The nanobody covered a surface of the ribosomal processing cysteine protease Prp from Eubacteriales where a helix lies beside a run of β-strands. In the starting complex, CDR2 rested against the helix and the nearest strand, CDR3 ran along the strands, and CDR1 reached an adjoining loop. All complexes described here were modeled, and the binding outcomes drawn from them are predictions, not measurements.

Target sequence: MITIDIVRNKNNEIIGFTTSGHAYADEPGRDIVCAAVSMLTQTIVLGLYEVLEVKAAYSIKHGYLTCSIPEDISREKRQQVNILFETMVVGLKNIQENYCQYIDLHDKEV

Starting nanobody sequence: QVQLQESGGGLVQPGGSLRLSCAASGFTFDDYSMSWVRQAPGEGREWVSFISYLGLLRYYADSVKGRFTIARDNVKNTLYLLMDSLKSDDTAVYYCARIDGDREYFPGEVVPDVWGQGTQVTVSS

Computed backbone of the complex, before any changes:
Amino acid sequence: MITIDIVRNKNNEIIGFTTSGHAYADEPGRDIVCAAVSMLTQTIVLGLYEVLEVKAAYSIKHGYLTCSIPEDISREKRQQVNILFETMVVGLKNIQENYCQYIDLHDKEV
Amino acid sequence: QVQLQESGGGLVQPGGSLRLSCAASGFTFDDYSMSWVRQAPGEGREWVSFISYLGLLRYYADSVKGRFTIARDNVKNTLYLLMDSLKSDDTAVYYCARIDGDREYFPGEVVPDVWGQGTQVTVSS
């Protein structure tokens, strides 16, 4: 089971996320799910630094990724970050639709 | 038991290239993110580059971005730093470092839990 926690502020803007756990290797399709989630979430973290030049606090090891951004970023940067993070959530929900037994997405918005 | 051993340092002229290697042993290499850190004479340690456990995330200090490339070979348990367009300011001891993945970081605020002994890089005409 891969658990994904989305953290939002009062304005319903994503300020961070955490992924934890692994799909078990002995079930069909589990390596694909791990790879898809890892690639998507890690690409978002890379985009924060390389494309948006936003510093984020992060920790990453096998089976764990956390990312959070400071709330004191400019309004312009906040808007750019929102697009990036909401795109990530769209992708994660799409993966979950086909692999719901492997992904537990915790997001209280809409 | 946990060991990191750097190699590949040496004397090189400005504009030259070097490839540093770091052999890892005593732990599961592909469970950990890794970094290169350098220390110039009389200065504190400066973070150079970071690579995540599978190599998907790679970050560089502004001073080396576009010139240095971090890579890893998880089959050979080896971390690399490919250094191009070397400058005199790159003269330092370069350390391989294993990153403690249980703490949050900003880029450049690495918290290593294991260090290598270092390899000297000298850029001089």

Residues are numbered sequentially along each chain, without an antibody numbering scheme. Every replacement was in the binder, and each step was built on and compared with the best design so far.

## Step 1: S52P and Y53H

With S52P and Y53H in CDR2, predicted affinity fell, and the starting design was retained. Binder S52 had touched target I60, while Y53 lay across target I60, K61 and H62. The variant could not be placed reliably. Proline may have strained the loop, or histidine may have covered too little surface.

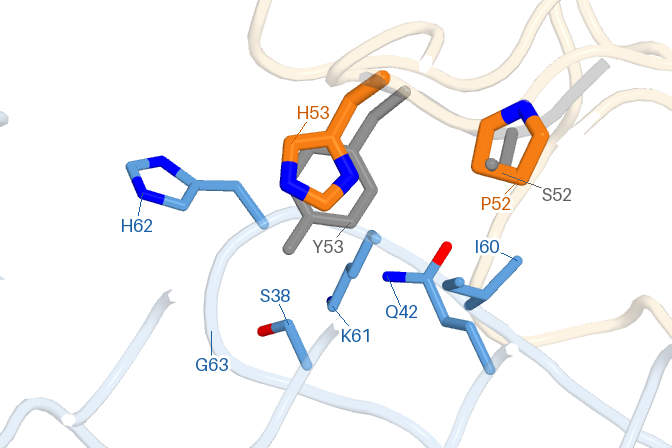
S52P and Y53H near target I60, K61 and H62, with old side chains in gray, new ones in orange and target residues in blue. In every panel, a dashed line is a polar contact in that particular model; the text follows the consensus of the predictions, so the two can differ.

## Step 2: Y59N

The CDR2 replacement Y59N came out ahead in the prediction and was carried forward. The tyrosine had contacted target L46, Y49 and Y58, whereas asparagine reached only Y49. However, binder L57 and E104 now met target Y58, and E104 gained a hydrogen bond to target S68. Removing the bulky ring may have let other residues settle closer.

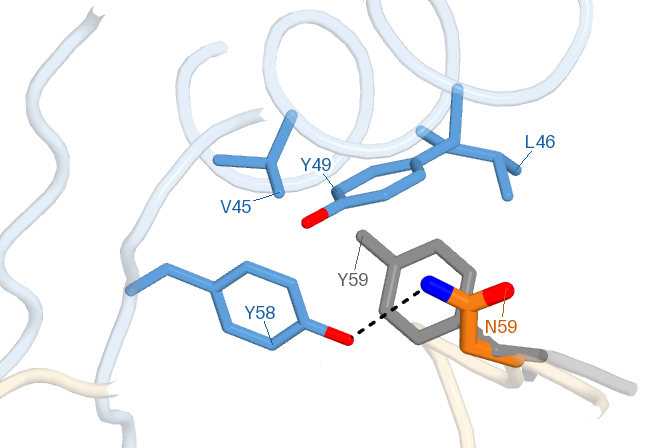
Y59N beside target L46, Y49 and Y58.

## Step 3: Y53R and Y105F

Combining Y53R in CDR2 with Y105F in CDR3 was predicted to diminish binding sharply, and neither was kept. No dependable complex emerged. Binder Y105 had bonded to target Y58 through its backbone, which phenylalanine could in principle still do. Arginine placed a positive charge near target K61, a plausible cause that this pair did not isolate.

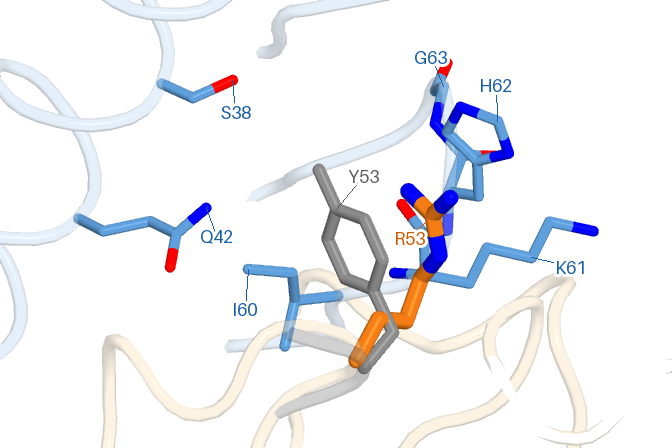
Y53R laid onto the earlier design's pose, near target I60, K61 and H62.

## Step 4: N59M

N59M left predicted affinity about the same, so asparagine stayed. Methionine touched target Y58 as well as Y49, but binder L57 lost its own contact with that Y58. Both a polar and a nonpolar side chain thus seemed acceptable here.

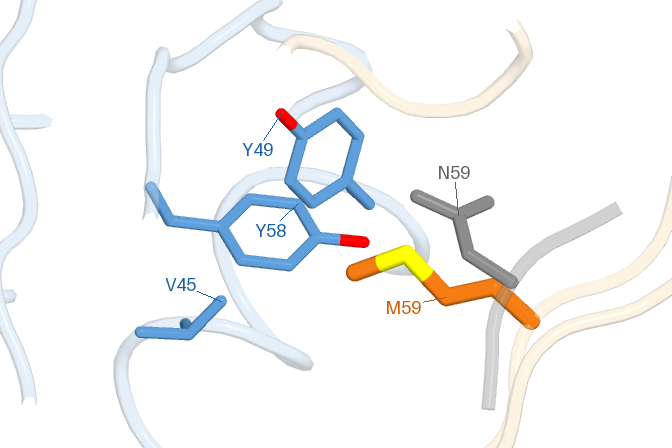
N59M with target V45, Y49 and Y58.

## Step 5: F106Y

F106Y in CDR3 scored level with the best design so far and was not adopted. Either ring lay against target K55, A56 and A57, although tyrosine lost a contact with target P70. New hydrogen bonds from CDR2 to target S38 and Q42 brought no net benefit.

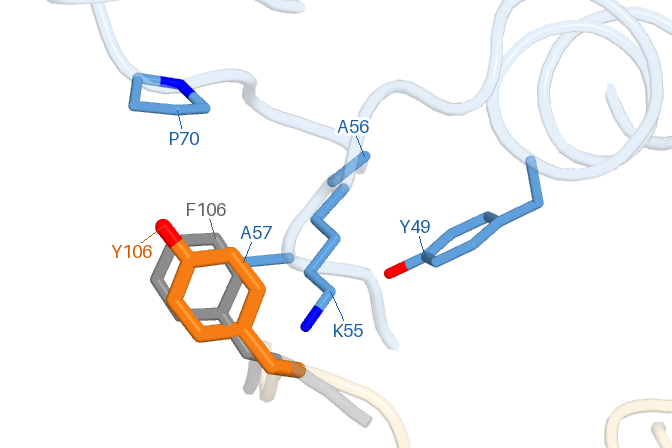
F106Y near target K55, A56, A57 and P70.

## Step 6: D102L and F106E

The CDR3 variant carrying D102L and F106E was expected to be a weaker binder and was set aside. Leucine could not form the salt bridge that binder D102 had made with target K61, and glutamate put a charge where a ring had covered target A56 and A57. Either could have been costly, but the new contacts were uncertain.

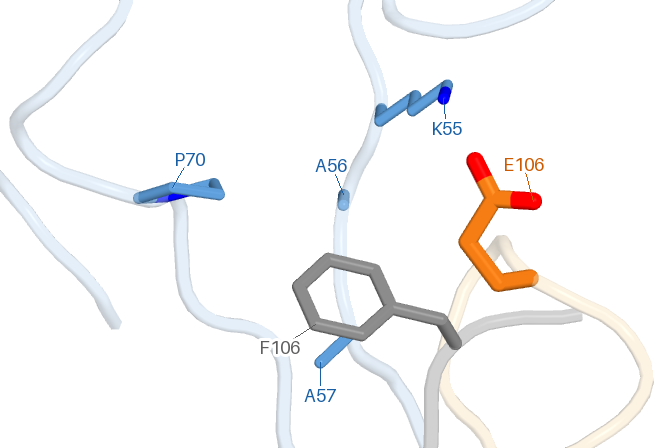
F106E superimposed on the earlier design's pose, beside target K55, A56, A57 and P70.

## Step 7: E104Y and Y105L

E104Y and Y105L, both in CDR3, together came out behind in the prediction and were dropped. Binder E104 had hydrogen-bonded to target T66 and S68, and Y105 had paired with the backbone of target Y58. The replacements may have disturbed this fit along the strands, though the model gave no trustworthy arrangement to inspect.

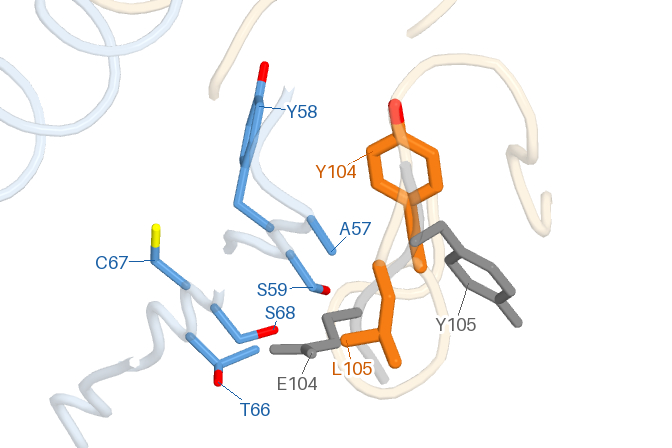
E104Y and Y105L with target Y58, S59, T66 and S68.

## Step 8: Y53Q

Predicted affinity fell steeply with Y53Q alone, and tyrosine was retained. The variant's position on the target was unresolved. Glutamine can form hydrogen bonds but lacks a broad, flat face, which suggested that the ring lying over target I60, K61 and H62 was what mattered.

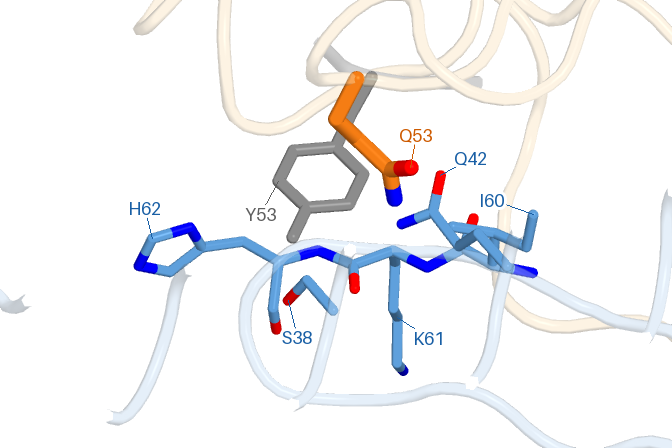
Y53Q near target I60, K61 and H62.

## Step 9: L54D and N59Q

L54D and N59Q in CDR2 were predicted to boost binding greatly, and both were carried forward. Binder L54 had made no consistent contact, whereas aspartate hydrogen-bonded to Q42 on the target helix. Binder S52 and the backbone of L57 also gained bonds to that glutamine, while Q59 kept the contact with target Y49. The polar network offered a likely explanation, but neither replacement was tested alone.

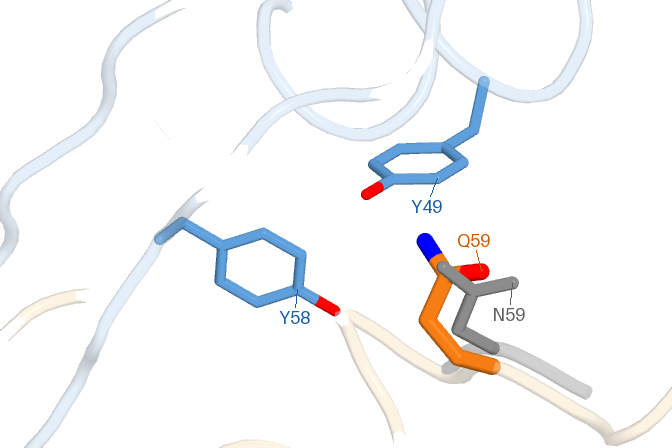
N59Q beside target Y49 and Y58.

## Step 10: Y53R and F106Y

The pairing of Y53R with F106Y scored far below the best design so far and was discarded. Arginine still touched target I60 and H62 but lost the tyrosine's contact with K61 and hydrogen bond to S38. Binder Y106 did not reach target K55, and binder S33 lost its bond to target I60. Because F106Y alone had been neutral in an earlier background, Y53R was the likelier cause.

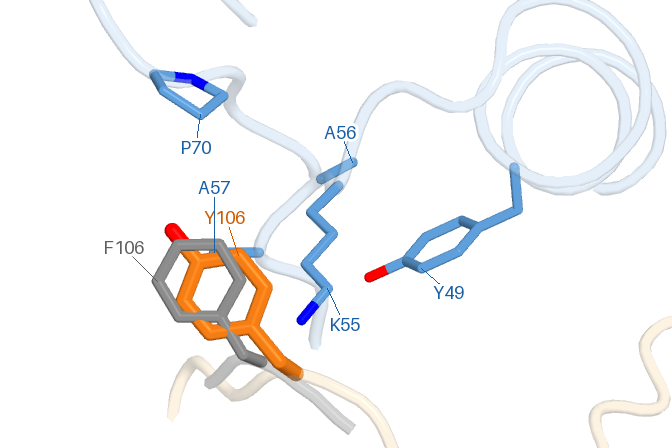
F106Y with target K55, A56 and A57.

## Step 11: L56I

L56I in CDR2 made no appreciable difference to predicted binding, and leucine remained. Both isomers rested on target M39 and Q42, consistent with a site that accepted either branching pattern in a hydrophobic side chain.

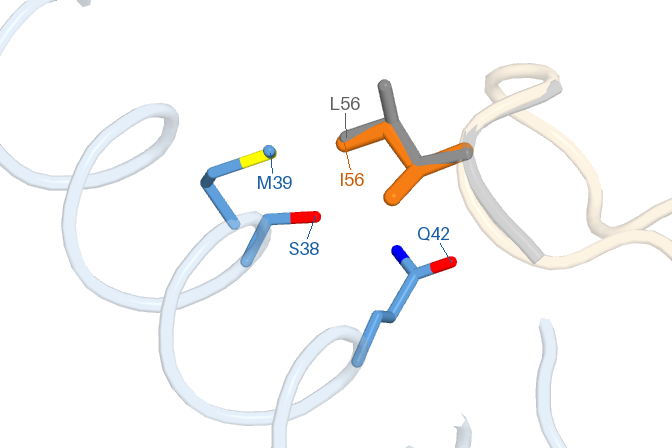
L56I beside target S38, M39 and Q42.

## Step 12: G101E

Predicted affinity rose with G101E in CDR3, and this variant became the best design so far. The residue kept its backbone hydrogen bond to target S59 and added no contact of its own. Nearby, binder D100 gained a salt bridge with target K61 and D102 a backbone bond to target Y64, although binder R103 lost its bond to target S59. The benefit may have been indirect, with the loss of a flexible glycine favoring a different loop shape.

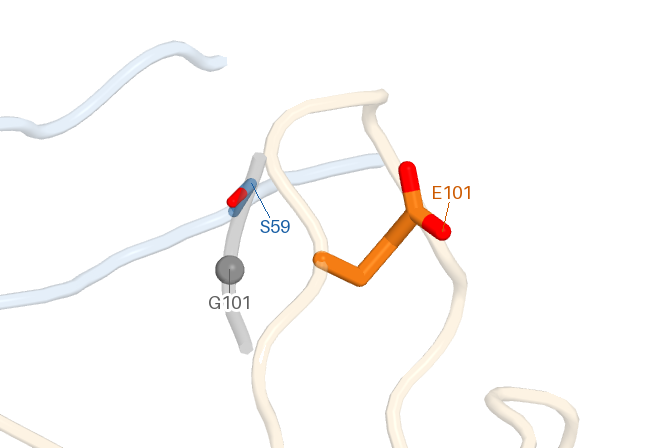
G101E next to target S59.

## Step 13: E104V

The E104V variant was expected to bind about equally well and was not taken further. Valine stayed against target A57, Y58 and T66 but gave up the hydrogen bonds to T66 and S68. Those bonds apparently contributed little overall, perhaps because glutamate must shed water to make them.

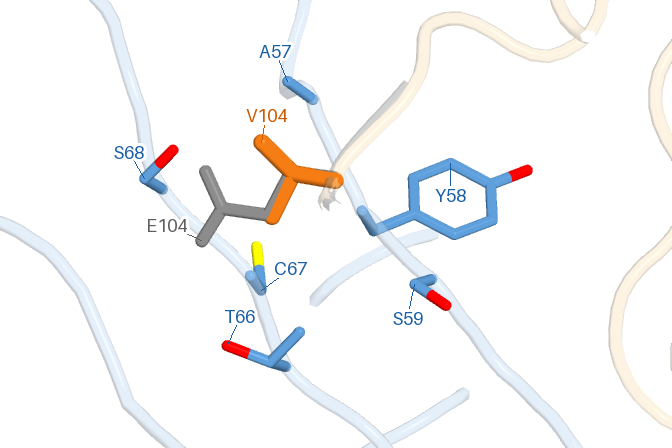
E104V with target A57, Y58, T66 and S68.

## Step 14: F50Y and E101W

F50Y in CDR2 with E101W in CDR3 came out behind in the prediction, and neither was kept. Binder Y50 held on to target Y58 but lost I60. Tryptophan lay against target K61 and formed a backbone bond with it, while that lysine's salt bridges to binder D100 and D102 disappeared. Either the lost nonpolar contact or the lost charge pairs could have accounted for the decline.

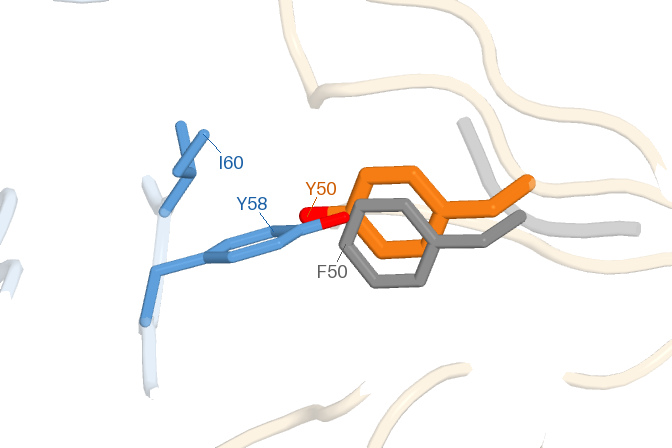
F50Y beside target Y58 and I60.

## Step 15: L56N

L56N was expected to give a much weaker binder, so leucine was retained. It had rested on target M39, and the variant yielded no reliable binding geometry. Since isoleucine had been tolerated and asparagine is similar in size but polar, the position appeared to need hydrophobic character.

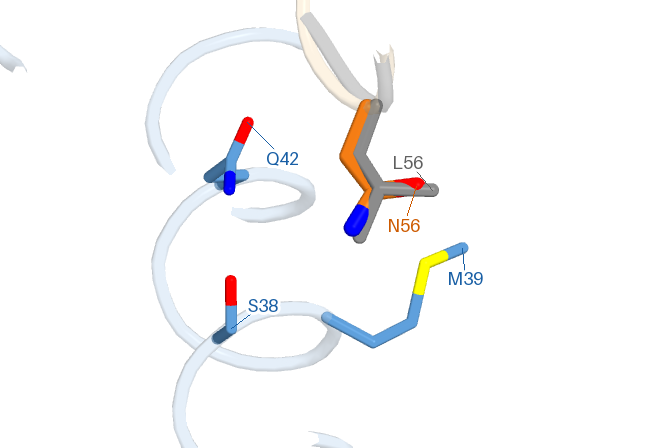
L56N laid onto the earlier design's pose, near target S38, M39 and Q42.

## Step 16: R58N

Predicted affinity held steady with R58N in CDR2, which was not adopted. Both side chains only grazed target L46, as might be expected of a peripheral position. Binder D54 lost a hydrogen bond to target S38 without evident cost.

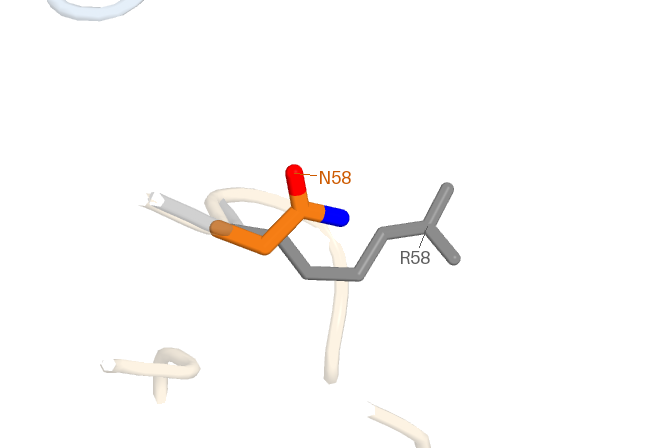
R58N, with no target residue close enough to be drawn.

## Step 17: S33R and R58N

S33R in CDR1 combined with R58N scored far below the best design so far and was rejected. Binder S33 had hydrogen-bonded to the backbone of target I60, and the variant's contacts could not be established. As R58N alone had been neutral, S33R was probably responsible, perhaps because arginine was too long for the space.

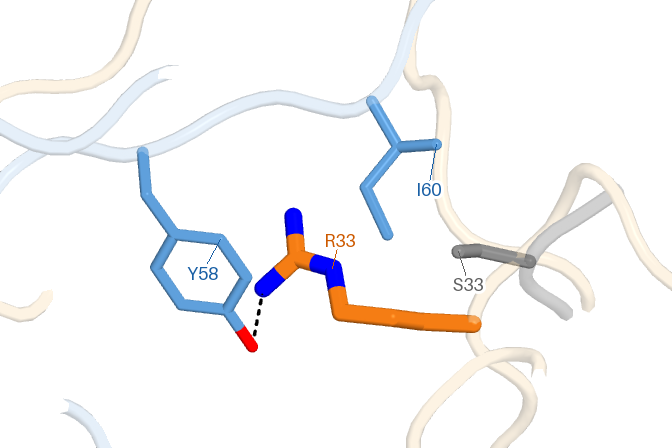
S33R near target Y58 and I60.

## Step 18: D31E

D31E in CDR1 came out about even in the prediction, and aspartate stayed. Glutamate preserved the backbone pairing and packing with target H62 but lost a further hydrogen bond to it, which therefore seemed dispensable.

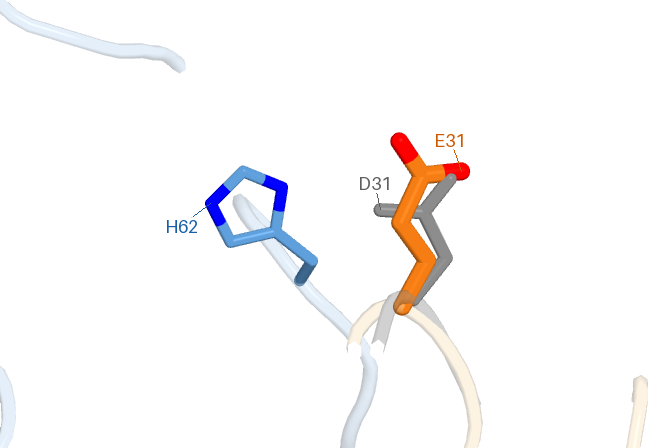
D31E beside target H62.

## The resulting design and the target's preferences

The best design overall was that of step 12, which differed from the start by L54D, Y59Q and G101E. Its predicted affinity was far higher than that of the starting design, and its interface was modeled with confidence.

Final nanobody sequence: QVQLQESGGGLVQPGGSLRLSCAASGFTFDDYSMSWVRQAPGEGREWVSFISYDGLLRQYADSVKGRFTIARDNVKNTLYLLMDSLKSDDTAVYYCARIDEDREYFPGEVVPDVWGQGTQVTVSS

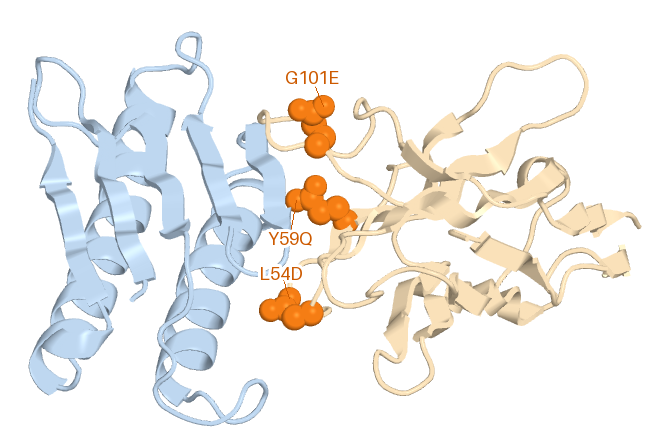
The whole final complex, with the target in pale blue, the binder in pale orange and side chains that differ from the start as orange spheres.

The predictions favored a binder anchored through CDR2, with tyrosine at position 53 over target I60, K61 and H62, and leucine or isoleucine at 56 against target M39. They also favored binder D54 and Q59 as a pair, accompanied by hydrogen bonds around target Q42. At binder position 59, slimmer side chains were preferred to tyrosine.

Along the target strands, the favored arrangement had a small serine at binder position 33, glutamate over glycine at 101, and aspartates at 100 and 102 facing target K61. Binder F50, Y105 and an aromatic residue at 106 covered the strand surface, although the evidence for needing them, or D102, came only from paired replacements. Binder positions 31, 58 and 104 each tolerated an alternative. The predictions argued most strongly against glutamine or arginine at binder position 53, a polar side chain at 56 and, by inference, a long, charged one at 33.